# Nanobody design against a tail assembly chaperone

Tail assembly chaperone (target): MTAFTLDDIRAYAEEKYADVTITLPDAERESGEFKVVMLNPLRLGKEARDEVSRLQAVLDKNKDADEEDDVDQEAVLREVLGTVCERPIQGEKLNAALSDLTMVAAVFDKYTKGTSAGEA

Starting nanobody (binder, numbered sequentially rather than by an antibody scheme): QVQLVESGGGLVQAGGSLRLSCAASGFTIGIIQDAWFRRAPGKEREFVAAINTIFGNTFYTDSVKGRFTISRDHAKNTVSLQMNSLRPEDTAVYYCATRTVFRKGRYWGQGTRVTVSA

This is the structural model for those sequences.
Amino acid sequence: MTAFTLDDIRAYAEEKYADVTITLPDAERESGEFKVVMLNPLRLGKEARDEVSRLQAVLDKNKDADEEDDVDQEAVLREVLGTVCERPIQGEKLNAALSDLTMVAAVFDKYTKGTSAGEA
Amino acid sequence: QVQLVESGGGLVQAGGSLRLSCAASGFTIGIIQDAWFRRAPGKEREFVAAINTIFGNTFYTDSVKGRFTISRDHAKNTVSLQMNSLRPEDTAVYYCATRTVFRKGRYWGQGTRVTVSA
């Protein structure tokens, strides 16, 4: 049996349950860039996990009907994207940079695919 | 827009199992929920199961709880419905349905027929 170190365990977890990173332009920084880290759902704290679950449930309230609902889906997605960010300022800058719904959807798609790539 | 294609339907004896699949193609960004609905002959289409895209929260109609399992492959945009312990009353055309952030209604597949014989 091969022993695994804590570093080996950490590397495995980071590979299987990765966070998603998005780089925003930021002329005020020396690098010209601002890094946004969107945490893998498994690394969210309890309050953030509960908030994401609540926001998802708002999207699902009409799951039993083939009718449109009054839910502002863009607003809910933007709150989800902000809630999963490592730091609140990252969520603020991310949402400010996403100027239209197509960009919001693209980031959401990247997040869901990037955080589930190691799942079976 | 998004196109949905179901597969896996067929004829099975009561107590048996089937696994349905639904593949999403075309414009597939912004998917927030996948669902399965079914329509029995002479009846209205009814909700069966749903799964959200973020935490994978699942919802089931009471008559299928414990027997059916919905799952999603986020990378491939495919959703599956594992149907166990099938009963004749599960006989229906099963439809895959998807909600995206771009539209409040659902996109619908063509359906796949499931027949459960006594």

All structures and binding outcomes described here were predicted by computer, not measured.

## CDR2 and CDR3

F59W+R99L was predicted to diminish binding sharply. In the starting binder, Phe59 of CDR2 lay against target Asp60 and Lys63, while Arg99 of CDR3 formed a salt bridge with target Asp69. The variant could not be placed reliably on the target. Leucine cannot pair with an acid, but the bulkier tryptophan may also have been responsible.

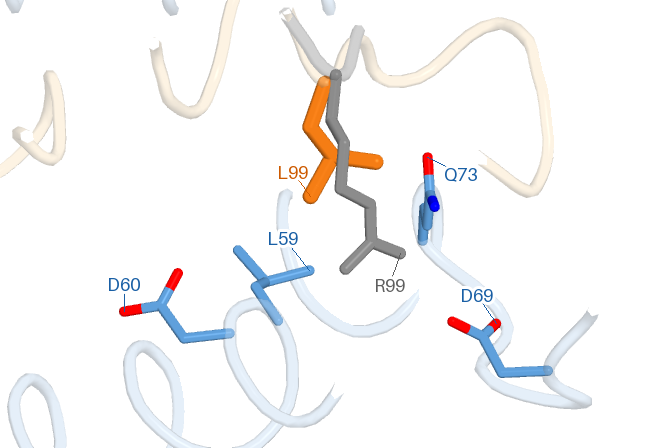
R99L near target Asp69 and Gln73, with the old side chain gray, the new one orange and target residues blue. These views use one predicted model apiece and draw its polar contacts as dashes; the discussion ignores those that don't recur across predictions.

F55L, in CDR2, gave weaker predicted binding. The phenylalanine had covered target Pro41, Leu44, Arg49 and Val52, whereas leucine reached only Arg49 and Val52. Binder Ile29 and Ile32 also lost packing. This largely nonpolar patch probably suits a broad ring better than a smaller, branched side chain.

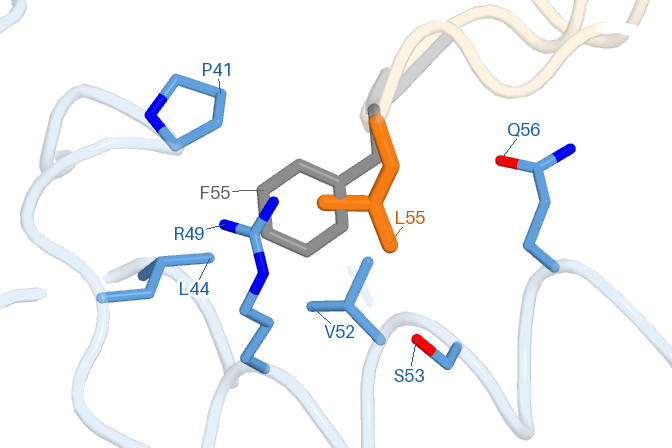
F55L beside target Pro41, Leu44, Arg49 and Val52.

R99N+R106K, both in CDR3, was expected to hurt badly. Binder Arg99 had paired with target Asp69, and Arg106 had hydrogen-bonded to the backbone of target Ala65. No dependable complex emerged for the variant, possibly because the short, neutral asparagine could not replace the salt bridge.

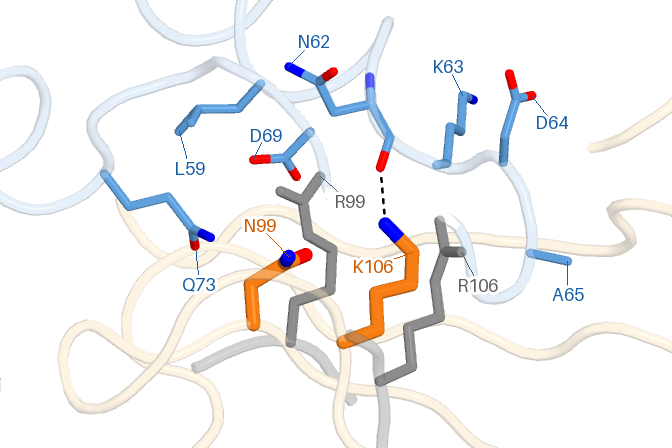
R99N+R106K near target Asn62, Ala65 and Asp69.

Predicted binding was weaker with T53V+K104R, so the starting design remained the reference. In CDR2, valine kept threonine's contact with target Phe108 and added Thr112. In CDR3, arginine exchanged lysine's packing against target Glu68 for a hydrogen bond to the Val71 backbone. These contacts did not clearly explain the decline.

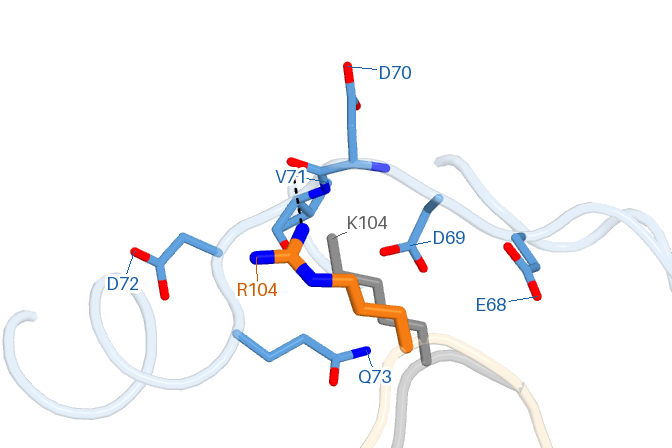
K104R beside target Glu68, Asp69 and Val71.

R99K+R106K was predicted to boost binding and became the reference. Binder Lys99 retained the salt bridge to target Asp69 and added a hydrogen bond to Gln73. Binder Lys106 bonded to the target backbone at Asn62 as well as Ala65. Lysine's compact charged tip may fit this acidic loop better than arginine's broad one, though the contributions of the two mutations could not be separated.

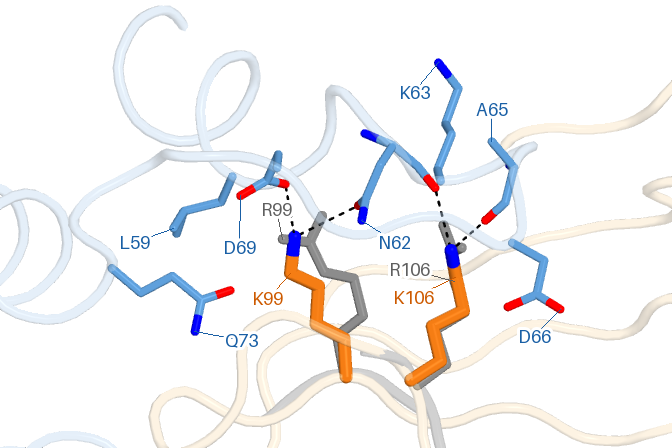
R99K+R106K among target Asn62, Ala65, Asp69 and Gln73.

With N52R+K106Y, predicted binding was far weaker. In the reference, Asn52 of CDR2 hydrogen-bonded to target Gln56 and Asp60, and binder Lys106 to the backbone of the target loop. The variant had no trustworthy bound structure. A neutral aromatic ring may be a poor substitute for lysine among backbone carbonyls, but either mutation could have contributed.

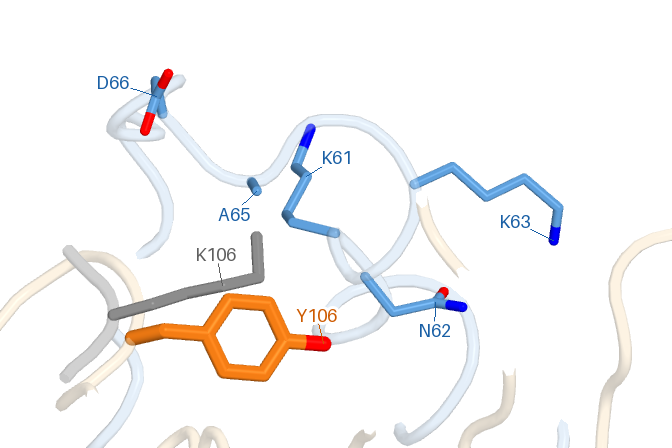
K106Y near target Asn62, Lys63 and Ala65.

## CDR1 and CDR2 along the target helices

I29L, in CDR1, left predicted binding essentially unchanged and was not kept. Isoleucine had touched target Ala105, and leucine extended this to Ala106 and Asp109. Wider contact from a similar hydrophobic side chain brought no evident benefit.

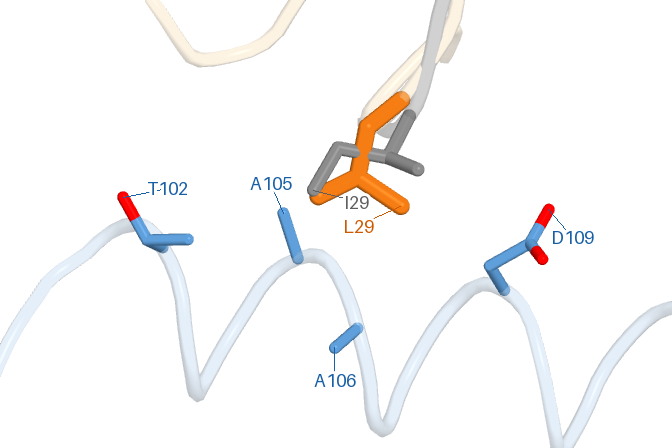
I29L against target Ala105, Ala106 and Asp109.

A50R+N57L, in CDR2, was expected neither to help nor to hurt, and the reference stood. Alanine had only grazed target Lys63, whereas arginine rested against it and formed a salt bridge with Asp60. Leucine gave up asparagine's faint contact with target Gln56, and binder Phe59 lost its packing on target Lys63. The gains and losses may have cancelled.

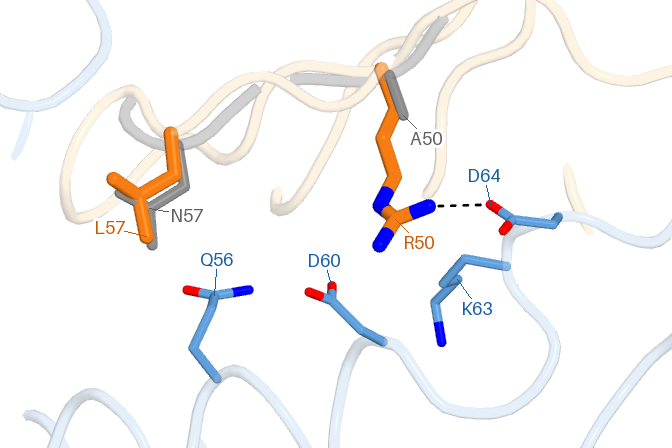
A50R+N57L near target Gln56, Asp60 and Lys63.

Q33E+G105N was predicted to diminish binding greatly. Gln33 of CDR1 had hydrogen-bonded to target Asp60 and leaned on Lys63, while Gly105 of CDR3 just brushed target Glu68. The variant's position on the target was uncertain. Glutamate may have been repelled by Asp60, or CDR3 may have needed glycine's flexibility.

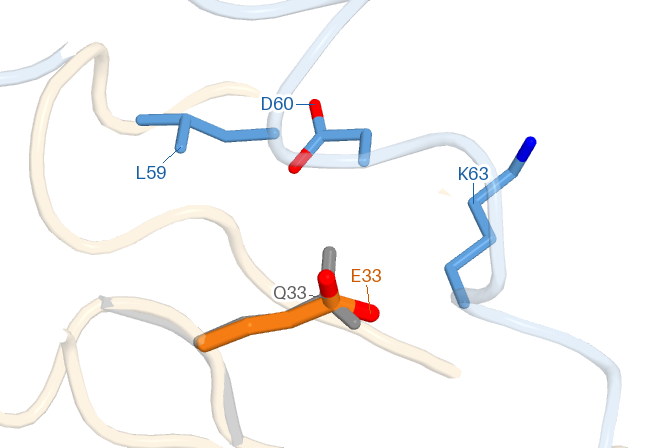
Q33E laid onto the reference's pose, near target Leu59, Asp60 and Lys63.

## CDR3 and the acidic loop

T100D+K104R made little difference to predicted binding and was set aside. Binder position 100 bonded to target Gln73 through its backbone, which aspartate did just as threonine had. At binder position 104, arginine stayed against target Glu68 while its hydrogen bond moved from the backbone of Val71 to that of Asp69. New CDR2 contacts with target Ser53 and Gln56 brought no net gain.

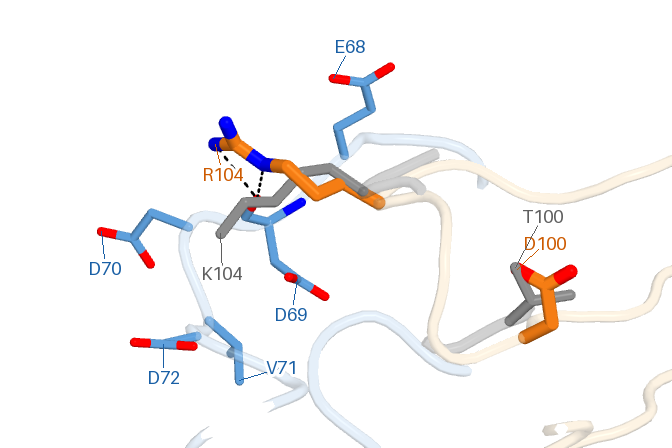
T100D+K104R beside target Glu68, Asp69 and Val71.

Much weaker predicted binding followed from K99R+K106D. The binder lysines had engaged target Asp69, Gln73 and the backbone of Asn62 and Ala65, and no reliable complex was found without them. Arg99 had been tolerated in the starting design, which differed from this variant only at position 106, so aspartate was the likely cause. It cannot donate hydrogen bonds to carbonyls, and it brings negative charge to an already acidic loop.

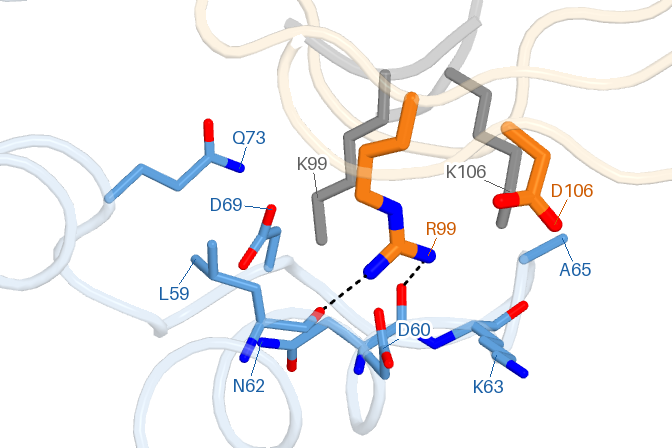
K99R+K106D near target Asn62, Ala65, Asp69 and Gln73.

## Around target Asp60 and Lys63

Q33L+N52R gave stronger predicted binding and was adopted as the reference. Binder Leu33 lost glutamine's hydrogen bond to target Asp60 but packed against Asp60 and Lys63. Binder Arg52 replaced asparagine's hydrogen bonds with a salt bridge to target Asp60, while still lying along Gln56. The mutations may have been complementary, with arginine satisfying the acid and leucine supplying packing. Elsewhere, binder Phe37 reached target Ala65, and binder Ile54 left target Val80 for Pro41 and gained a backbone hydrogen bond to Gln56.

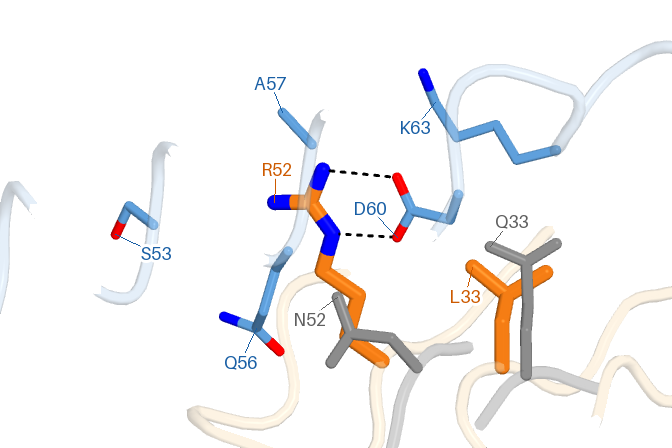
Q33L+N52R around target Gln56, Asp60 and Lys63.

R52N+K106Y was expected to hurt severely. It removed both the arginine paired with target Asp60 and the lysine bonded to the target loop, and yielded no convincing bound arrangement. Tyr106 had now fared poorly alongside either Arg52 or Asn52, which cast suspicion on it, although it was never introduced alone.

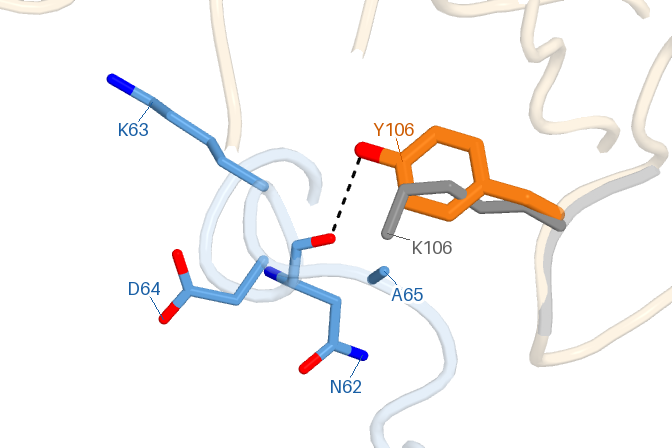
K106Y beside target Asn62, Lys63, Asp64 and Ala65.

For R52K+F59Q, predicted binding was far weaker. Binder Lys52 preserved the salt bridge to target Asp60, and binder Gln59 kept phenylalanine's contact with target Lys63 while adding a hydrogen bond, so the local contacts did not explain the drop. Shifts elsewhere may have mattered: despite some new packing, binder Ile54 lost target Pro41 and Tyr111, and binder Lys99 lost a hydrogen bond to target Asn62.

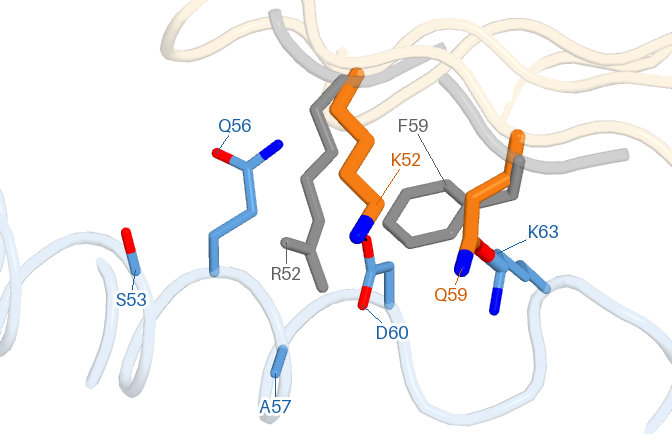
R52K+F59Q near target Gln56, Asp60 and Lys63.

## Near target Gln73 and Leu59

T100I, in CDR3, was predicted to boost binding and was carried forward as the reference. Threonine's backbone had bonded to target Gln73, yet isoleucine made no persistent contact with the target. Binder Val101 also lost target Gln73, and binder Ile54 lost target Phe108. In return, the backbones of binder Thr28 and Gly30 bonded to target Lys113 and Asp109, respectively, and binder Arg52 reached target Ala57. The benefit was probably indirect, perhaps a change in CDR3 shape that seated CDR1 better.

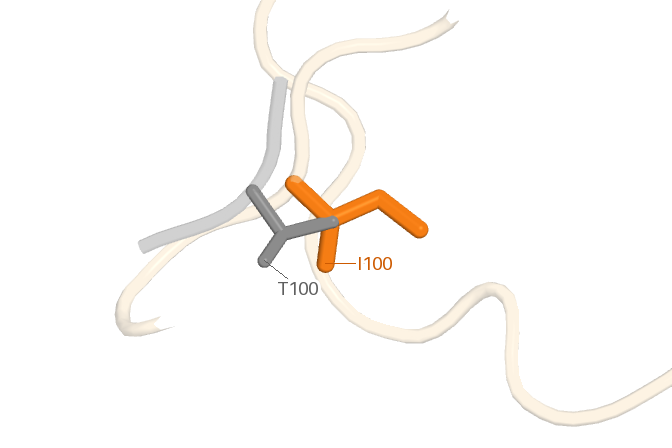
T100I, with no target residue close enough to be drawn.

I32T, in CDR1, made predicted binding much weaker and was dropped. Isoleucine had rested on target Leu59, and with threonine the complex could not be modelled with confidence. The smaller, polar side chain presumably disrupted an important hydrophobic contact.

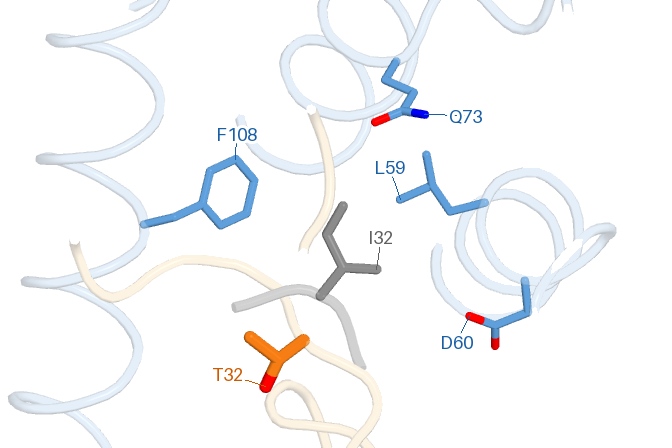
I32T near target Leu59, Gln73 and Phe108.

## The whole interface

The best design carried Q33L+N52R+R99K+T100I+R106K, and its predicted binding was far stronger than that of the starting nanobody, with a confidently modelled interface.

Final nanobody: QVQLVESGGGLVQAGGSLRLSCAASGFTIGIILDAWFRRAPGKEREFVAAIRTIFGNTFYTDSVKGRFTISRDHAKNTVSLQMNSLRPEDTAVYYCATKIVFRKGKYWGQGTRVTVSA

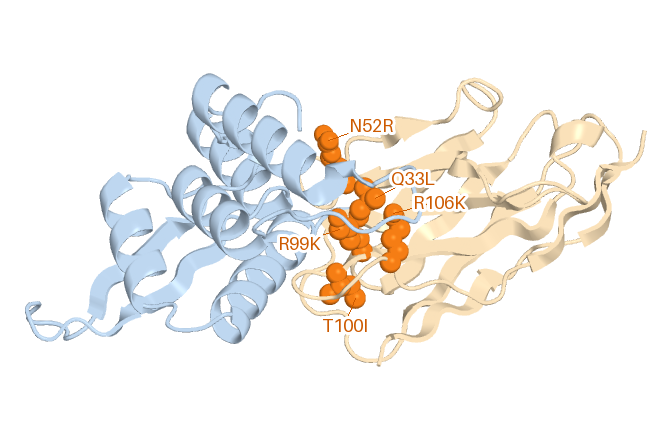
The final complex, with the target pale blue, the binder pale orange and side chains that differ from the start as orange spheres.

The predictions favored hydrophobic side chains against the target's helical surface. The clearest cases were binder Ile32 on target Leu59 and the aromatic Phe55 on the target patch around Pro41 and Val52. Binder Ile54, Val101 and Phe102 also packed broadly but were never varied, while Ile100 seemed to help indirectly.

Opposite the target's acidic stretch, the predictions favored positive charge. Binder Lys99 paired with target Asp69 and was favored together with Lys106, which bonded to the target loop's backbone. Binder Arg52 paired with target Asp60 and was favored together with the nonpolar Leu33.

The predictions argued against leucine at binder position 55 and threonine at 32. On the less direct evidence of paired mutations, they also disfavored neutral residues at 99, aspartate or tyrosine at 106, glutamate at 33, and tryptophan or glutamine in place of Phe59.